# Side-chain changes at a nanobody interface with a DUF952 protein

The target is a DUF952 domain-containing protein from Spirosomataceae.

Target sequence: MATIYHITTKDWWATFENLDYYESPTFNEETFIHLSTTEQVSGVLERYYAGQTNLLKLHVDTEKLSAALKYEQATNNEYFPHLYGRLNKSAVLVVEFI

Starting nanobody, numbered sequentially along the chain: QVKLQESGGGLVQPGESLTLSCAVSVRISSFSVLGWYRQAPGKQREMVASIFKNGRTNYLDSVKGRFTVSRDNTKNTVKLQMNSLKPEDTAIYYCNAIKSKRPGYDMYWGQGTQVTVSS

Predicted complex (target, then binder):
Amino acid sequence: MATIYHITTKDWWATFENLDYYESPTFNEETFIHLSTTEQVSGVLERYYAGQTNLLKLHVDTEKLSAALKYEQATNNEYFPHLYGRLNKSAVLVVEFI
Amino acid sequence: QVKLQESGGGLVQPGESLTLSCAVSVRISSFSVLGWYRQAPGKQREMVASIFKNGRTNYLDSVKGRFTVSRDNTKNTVKLQMNSLKPEDTAIYYCNAIKSKRPGYDMYWGQGTQVTVSS
């Protein structure tokens, strides 16, 4: 089992409360959802979410994903997991308030 | 600096209509999602309506068919048309905008406008 993470807000996550899937706010523009490995999470929070409150860290089981997962080069030439499809909630192990 | 300012709230009778408007200090075409949330006393804030950059919309189930979200890129405004209002719609309504930082997002909130539907 490999666990990767997605950072979102409490209010945005709640909009999918009655659905069996989740989309990030930019999914319709980018066609994929940004995720992070364990080692990448702190950098993502610092670079992109500094000063924000009501954040959630979703713990995602890569073996339960229904959409294709690709590791692609992005910011700082690091390879980040990109999920090309909706995030099935059955792959979300933990919803952690941070 | 992004600022959102709501207007159009007030006191109405059941079955009446209100239009909420949100003035945005920057071009709204740059936001991935624009929309409206509401919070009633003692309740958690909930999404009411969202409009995406591509024009797709989402609505809270209890407001579908009664509420319509729209945007006017020329006037830099987001509107919520609220028809057939019910006492259960009583809340502070907040304008919301989400901007992508690729990756990551910023959420921006207005100060809120009160909508009261008499019971």
């Amino acid at each position: 089992m490999a666990t990767i993470y997605h950072i979102t807000t409490k209010d945005w996550w709640a909009t999918f409360e009655n659905l069996d899937y989740y989309e990030s706010p930019t999914f319709n523009e980018e066609t994929f959802i940004h995720l992070s490995t364990t080692e990448q999470v702190s950098g993502v929070l610092e670079r992109y979410y500094a000063g924000q409150t009501n954040l959630l860290k979703l713990h995602v089981d890569t073996e339960k994903l229904s959409a294709a997962l690709k590791y692609e080069q992005a910011t700082n030439n690091e390879y980040f997991p990109h999920l090309y499809g909706r995030l099935n909630k059955s792959a979300v192990l933990v919803v952690e308030f941070i | 600096q992004v600022k959102l300012q709501e207007s159009g709230g007030g006191l109405v009778q059941p079955g009446e209509s209100l239009t909420l408007s949100c003035a945005v200090s920057v071009r709204i075409s740059s936001f991935s999602v624009l929309g409206w949330y509401r919070q009633a006393p003692g309740k958690q804030r909930e999404m009411v309506a969202s409009i995406f950059k591509n024009g797709r919309t989402n609505y809270l189930d209890s407001v579908k068919g009664r509420f319509t979200v729209s945007r006017d890129n020329t006037k830099n405004t987001v509107k919520l048309q609220m028809n057939s209002l019910k006492p259960e719609d009583t809340a502070i309504y907040y304008c919301n905008a989400i901007k992508s930082k690729r990756p990551g997002y910023d959420m921006y909130w207005g100060q809120g406008t009160q909508v009261t539907v008499s019971s």

Every structure and effect described here is a computed prediction, with nothing measured in the laboratory.

## The CDR3 loop near target Q52

The first step is D106L, in the binder's CDR3 loop, where the aspartate forms a hydrogen bond with target Q52. Predicted binding is greatly reduced, and the starting design remains the incumbent, the best design so far. The model cannot place this variant on the target with confidence, so its contacts are unknown. A leucine side chain cannot form hydrogen bonds, which may account for part of the loss.

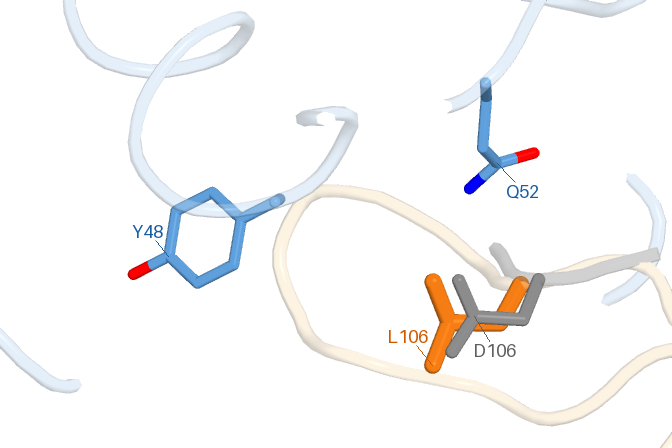
D106L beside target Y48 and Q52, with the old side chain in gray, the new one in orange and target residues in blue. In every panel, a dashed line is a polar contact in that particular model; the text goes by what most predictions agree on, which may be fewer bonds.

Y105F removes the hydroxyl from the neighboring tyrosine, which hydrogen-bonds to target S24, lies against S24, P25, T26 and Y49, and makes backbone hydrogen bonds to Y49 and Q52. The variant is predicted to bind far better and becomes the incumbent. F105 rests on target T8, T9 and P25 and keeps the backbone bond to Q52, while binder M107 gains contact with target D11. Without a hydroxyl to satisfy, the ring is probably free to settle against the nonpolar parts of the threonines and proline.

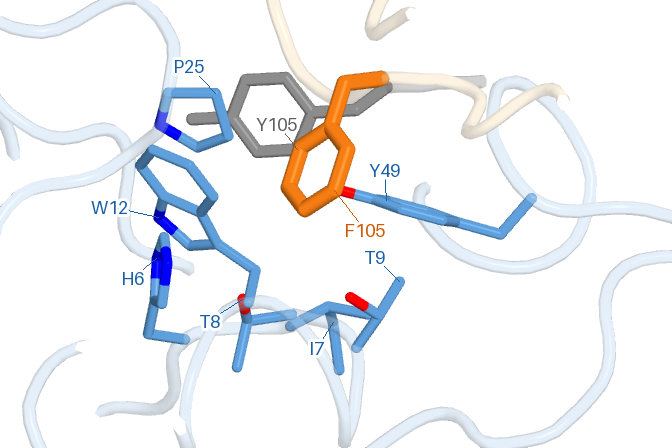
Y105F among target residues including T8, T9, W12, P25 and Y49.

## CDR1 against target W12 and P25

V33M lengthens a CDR1 side chain that sits against target W12 and P25. Predicted binding is much weaker, and the valine stays. The methionine only grazes W12 and loses P25. Binder F105 gains contact with target Y49, but binder K53 and M107 lose their packing against target E29 and D11, respectively. A compact, branched side chain seems to fit these rings better than a long, flexible one.

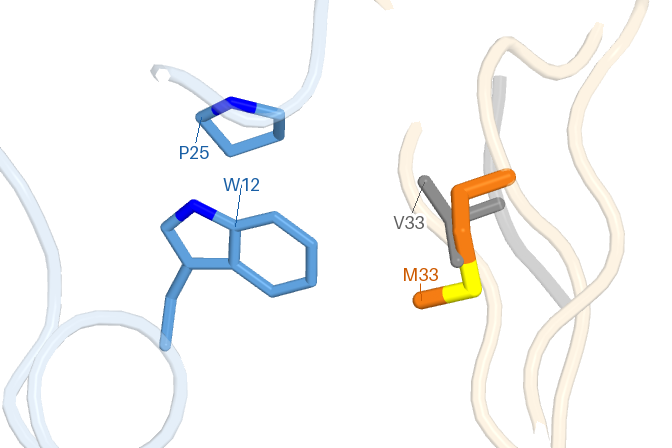
V33M with target W12 and P25.

V33Y puts an aromatic ring in place of the same valine, again at target W12 and P25. The change is predicted to be severely damaging and is discarded. The tyrosine lies against W12 but not P25, and the contacts elsewhere shift as they do with methionine. Touching W12 is apparently not enough, and the added bulk may disturb how the nanobody sits.

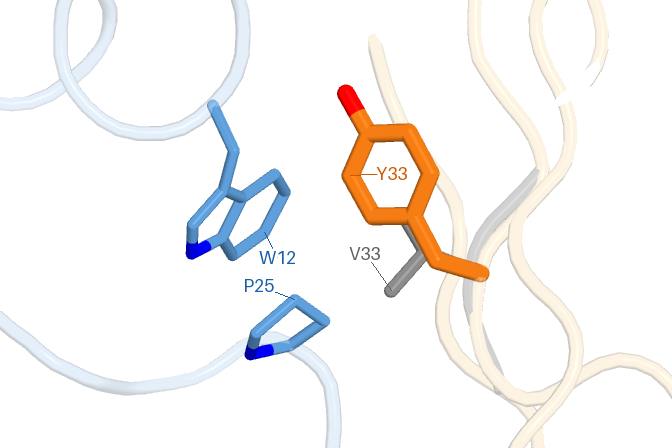
V33Y with target W12 and P25.

## CDR3 from target Y48 to T9

K101N replaces a CDR3 lysine that leans on target Y48 and hydrogen-bonds to its backbone. Predicted binding is improved, so the incumbent now carries Y105F/K101N. The asparagine makes the same interactions, which leaves the gain unexplained by contacts alone. One possibility is that a shorter, neutral side chain holds the bond while giving up less freedom of movement.

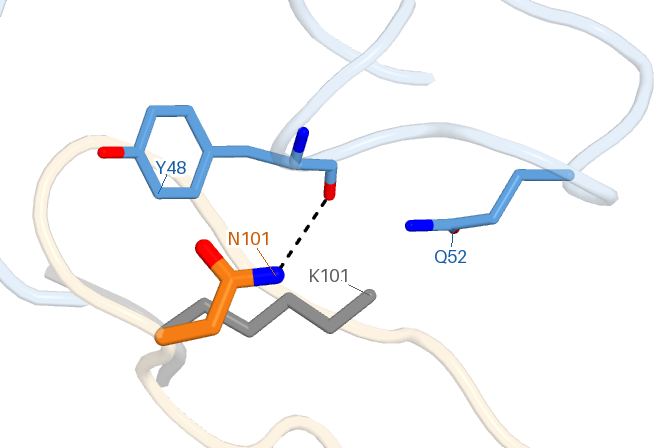
K101N near target Y48 and Q52.

The next step, R102K, exchanges one positive residue for another where the binder's arginine forms a salt bridge with target E30. Predicted binding is essentially unchanged, and the incumbent keeps its arginine. The lysine makes only glancing contact with target E30 and Y48. Since the salt bridge disappears at no evident cost, it probably contributes little.

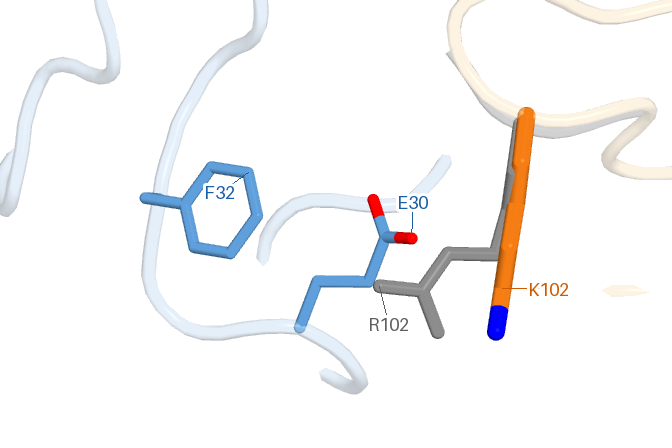
R102K near target E30 and F32.

P103M substitutes methionine for a binder proline that rests on target H34 and Y48. By the model, this variant is more likely to bind, and Y105F/K101N/P103M becomes the incumbent. The methionine retains Y48 and reaches target F80, while binder R102 gains a backbone hydrogen bond to target H34. A flexible, sulfur-containing side chain suits aromatic surfaces, and removing proline also frees the backbone. Either effect could underlie the gain.

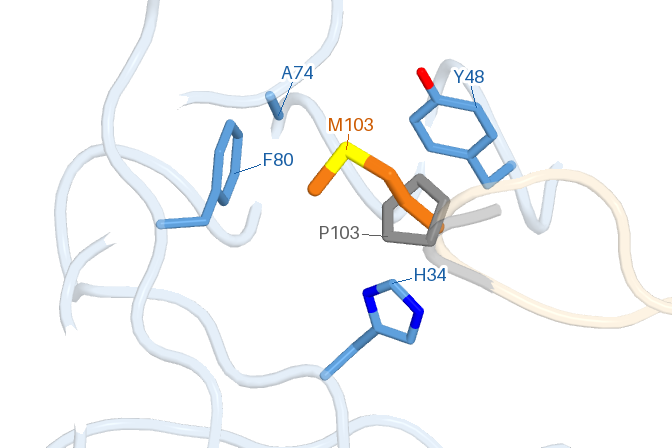
P103M with target H34, Y48, A74 and F80.

Further along CDR3, M107Y alters a methionine that contacts target T9 in the incumbent. The design is predicted to bind much worse, and the change is dropped. The tyrosine also contacts T9, so the contacts offer no clear explanation. A rigid ring may be harder to accommodate here than a pliable chain.

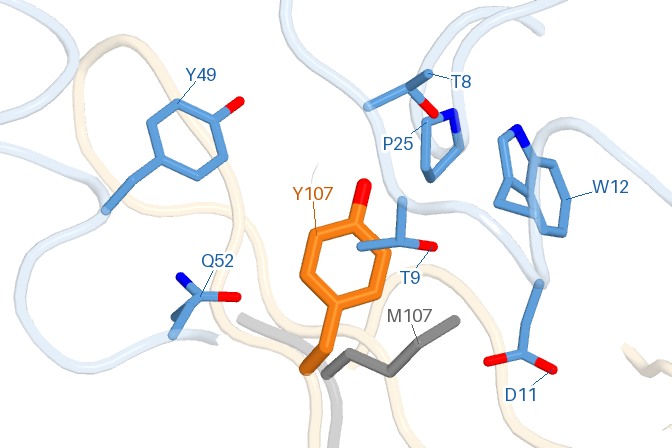
M107Y among target residues including T8, T9, D11 and W12.

F105Q places a polar amide where the binder's phenylalanine now touches target T8, T9, P25 and Y49 and makes a backbone hydrogen bond to Q52. Predicted binding is sharply reduced, so F105 is retained. The glutamine keeps these interactions apart from Y49 and adds a hydrogen bond to T8.

Elsewhere, binder M103 gains a backbone bond to target Y49, and binder K53 packs against target E29. However, binder N101 and R102 lose their bonds to target Y48 and H34, and binder Y37 leaves target T15. As phenylalanine outperforms both tyrosine and glutamine, this site appears to favor a wholly nonpolar ring over side-chain hydrogen bonding.

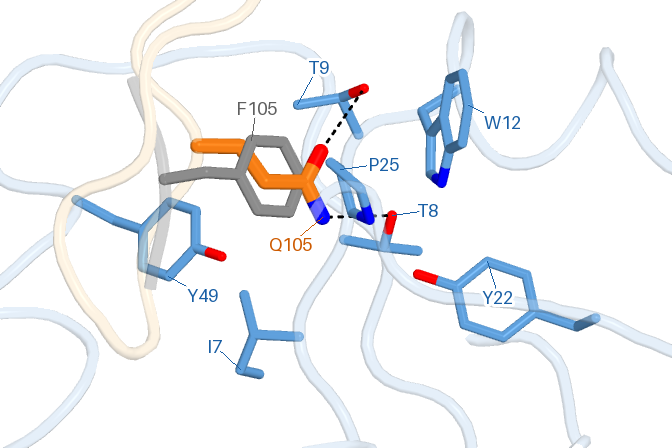
F105Q among target residues including T8, T9, P25 and Y49.

## CDR2 and CDR1 around target N28 and W12

In CDR2, R56L removes an arginine that forms a salt bridge with target E23 and a hydrogen bond with N28. The change is predicted to be tolerated but offers no advantage, and the incumbent stands. The leucine merely brushes N28. The arginine's polar interactions may be worth little because water competes for the same groups, as is common on protein surfaces.

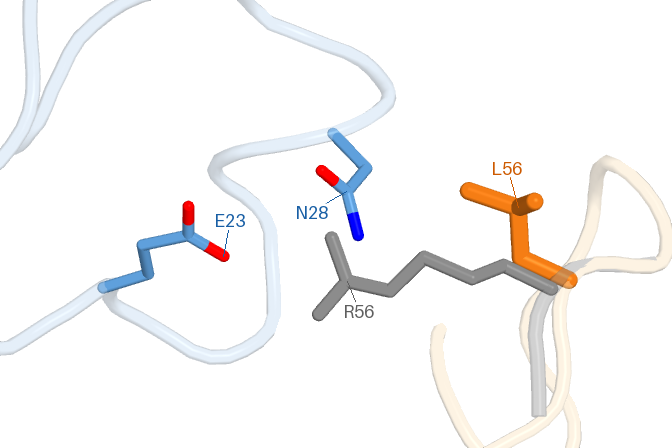
R56L with target E23 and N28.

F52W enlarges a CDR2 ring that lies against target W12. Predicted binding stays about the same, and the phenylalanine is kept. The tryptophan touches target P25 and N28 as well as W12, and binder S32 gains contact with target T26. There seems to be room for a larger ring, although the extra contact brings no evident benefit.

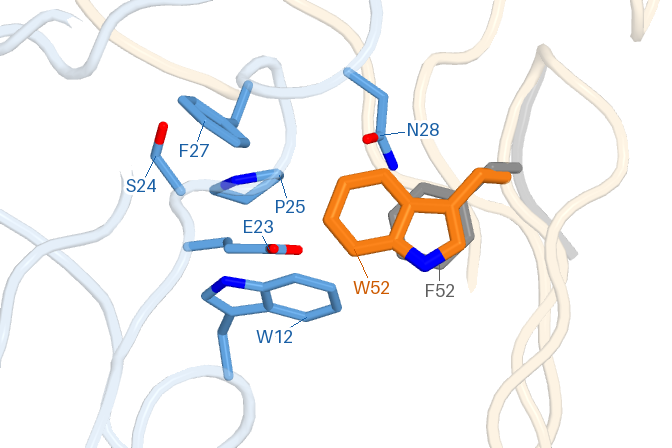
F52W among target residues including W12, P25 and N28.

V33W brings tryptophan to CDR1, replacing the valine that meets target W12 and P25. By the model, the variant is far less likely to bind, and it is set aside. The new ring contacts W12 alone. Binder M107 gains a backbone hydrogen bond to target Q52, but binder Y37 loses target T15 and binder R56 loses its bond to target N28. Methionine, tyrosine and tryptophan all forfeit P25, which suggests a space suited to something as small as valine.

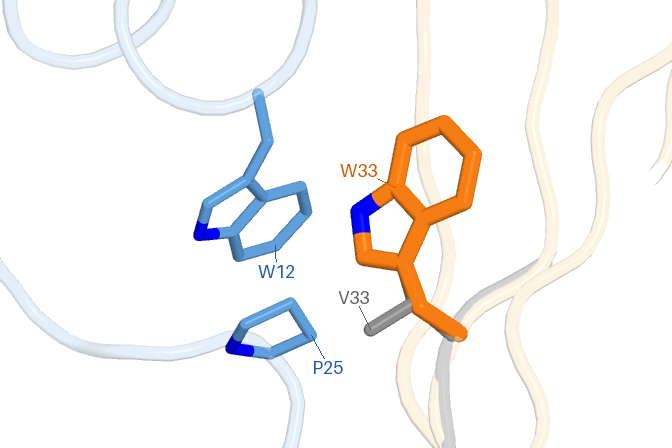
V33W with target W12 and P25.

## Loop contacts at target Y48 and E29

G104S adds a small side chain to a CDR3 glycine that only skims target Y48 and Y49. Much weaker binding is predicted, and the glycine stays. The serine packs against both tyrosines, yet binder N101 loses its hydrogen bond to the Y48 backbone and binder F105 loses contact with Y49. Glycine probably permits a close approach or a backbone shape on which its neighbors depend.

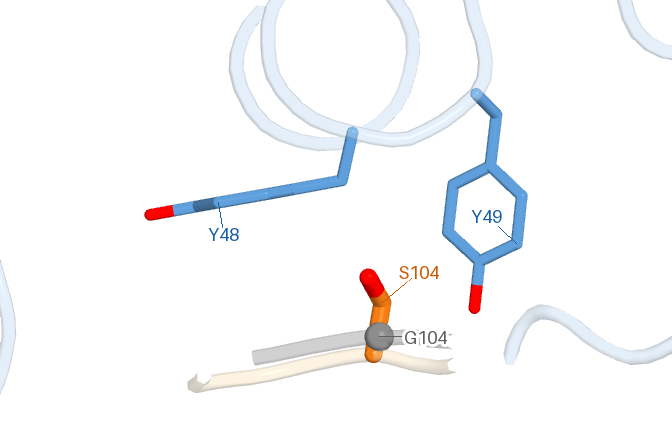
G104S beside target Y48 and Y49.

N101A trims the binder asparagine that touches target Y48 and hydrogen-bonds to its backbone. Predicted binding is reduced, leaving the incumbent in place. The alanine hardly reaches Y48, the hydrogen bond is gone, and binder Y37 loses contact with target T15. Taken with the lysine result, this suggests that the bond is useful and that asparagine supplies it more economically than a long, charged chain.

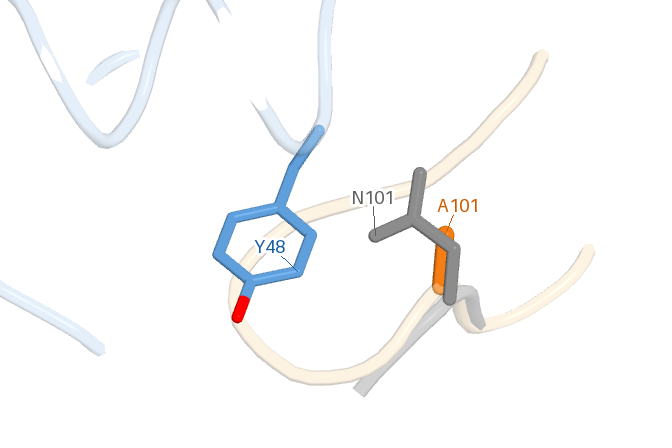
N101A beside target Y48.

In CDR1, S32N exchanges a serine that hydrogen-bonds to target E29 for a larger polar residue. The effect on predicted binding is negligible, and the change is not carried forward. The asparagine keeps the bond and adds contact with target T26. Binder K53 trades its salt bridge with target E29 for simple packing, and binder R56 loses its bond to target N28. These gains and losses may cancel, or each may matter little.

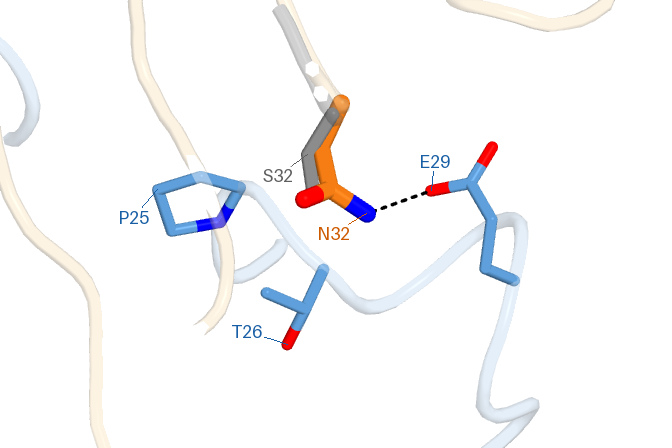
S32N with target P25, T26 and E29.

G104I introduces a branched, hydrophobic side chain at the CDR3 glycine that lightly touches target Y48 and Y49. The variant is predicted to bind far worse and is not adopted. No reliable model of the complex emerges, so its contacts cannot be interpreted. The outcome agrees with that for serine, and suggests that this part of the loop has difficulty accepting a side chain, whether polar or nonpolar.

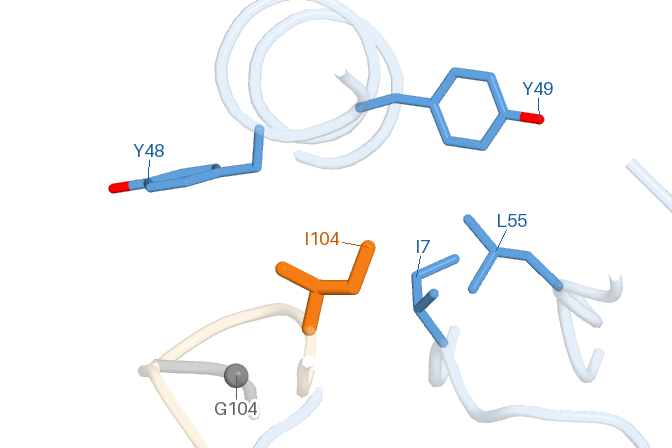
G104I with target I7, Y48, Y49 and L55.

## The interface as a whole

The best design overall is Y105F/K101N/P103M. It is predicted to bind far better than the starting nanobody, and its interface is modelled with confidence.

Final sequence: QVKLQESGGGLVQPGESLTLSCAVSVRISSFSVLGWYRQAPGKQREMVASIFKNGRTNYLDSVKGRFTVSRDNTKNTVKLQMNSLKPEDTAIYYCNAIKSNRMGFDMYWGQGTQVTVSS

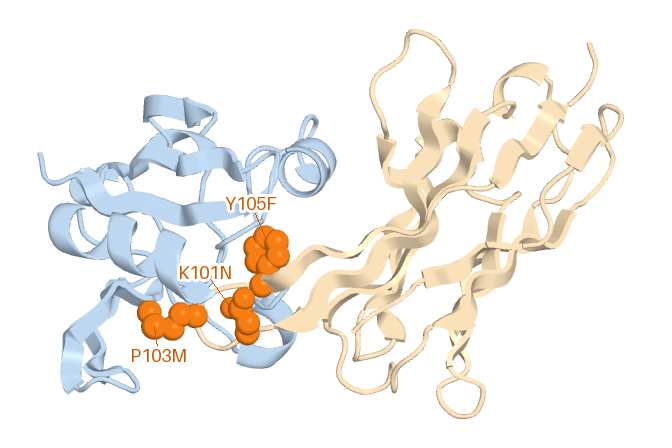
The final complex, with the target in pale blue, the binder in pale orange and the side chains that differ from the start as orange spheres.

The predictions favor a binder whose CDR3 combines nonpolar packing with a closely fitted backbone. Of the residues tried, phenylalanine does best at binder position 105, against target T8, T9, P25 and Y49. Methionine is preferred at 103, where it reaches target Y48 and F80, and a short hydrogen-bond donor, asparagine, at 101, facing the Y48 backbone. The predictions also favor keeping binder G104, D106 beside target Q52, the flexible M107 on target T9 and, in CDR1, the compact V33 against target W12 and P25.

Binder positions 32, 52, 56 and 102 each tolerate the alternative tried, so extra contacts or salt bridges there appear to count for little. Binder I98 also touches target W12 and P25, and framework residues Y37, R45, M47 and W109 meet the target helix at D11 and T15, but their importance is untested.

For predicted binding, the changes to avoid are added bulk at binder position 33, a side chain at 104, a polar group at 105, leucine at 106 and tyrosine at 107. The model tends to favor side chains that fit the available surface while leaving their neighbors' interactions intact.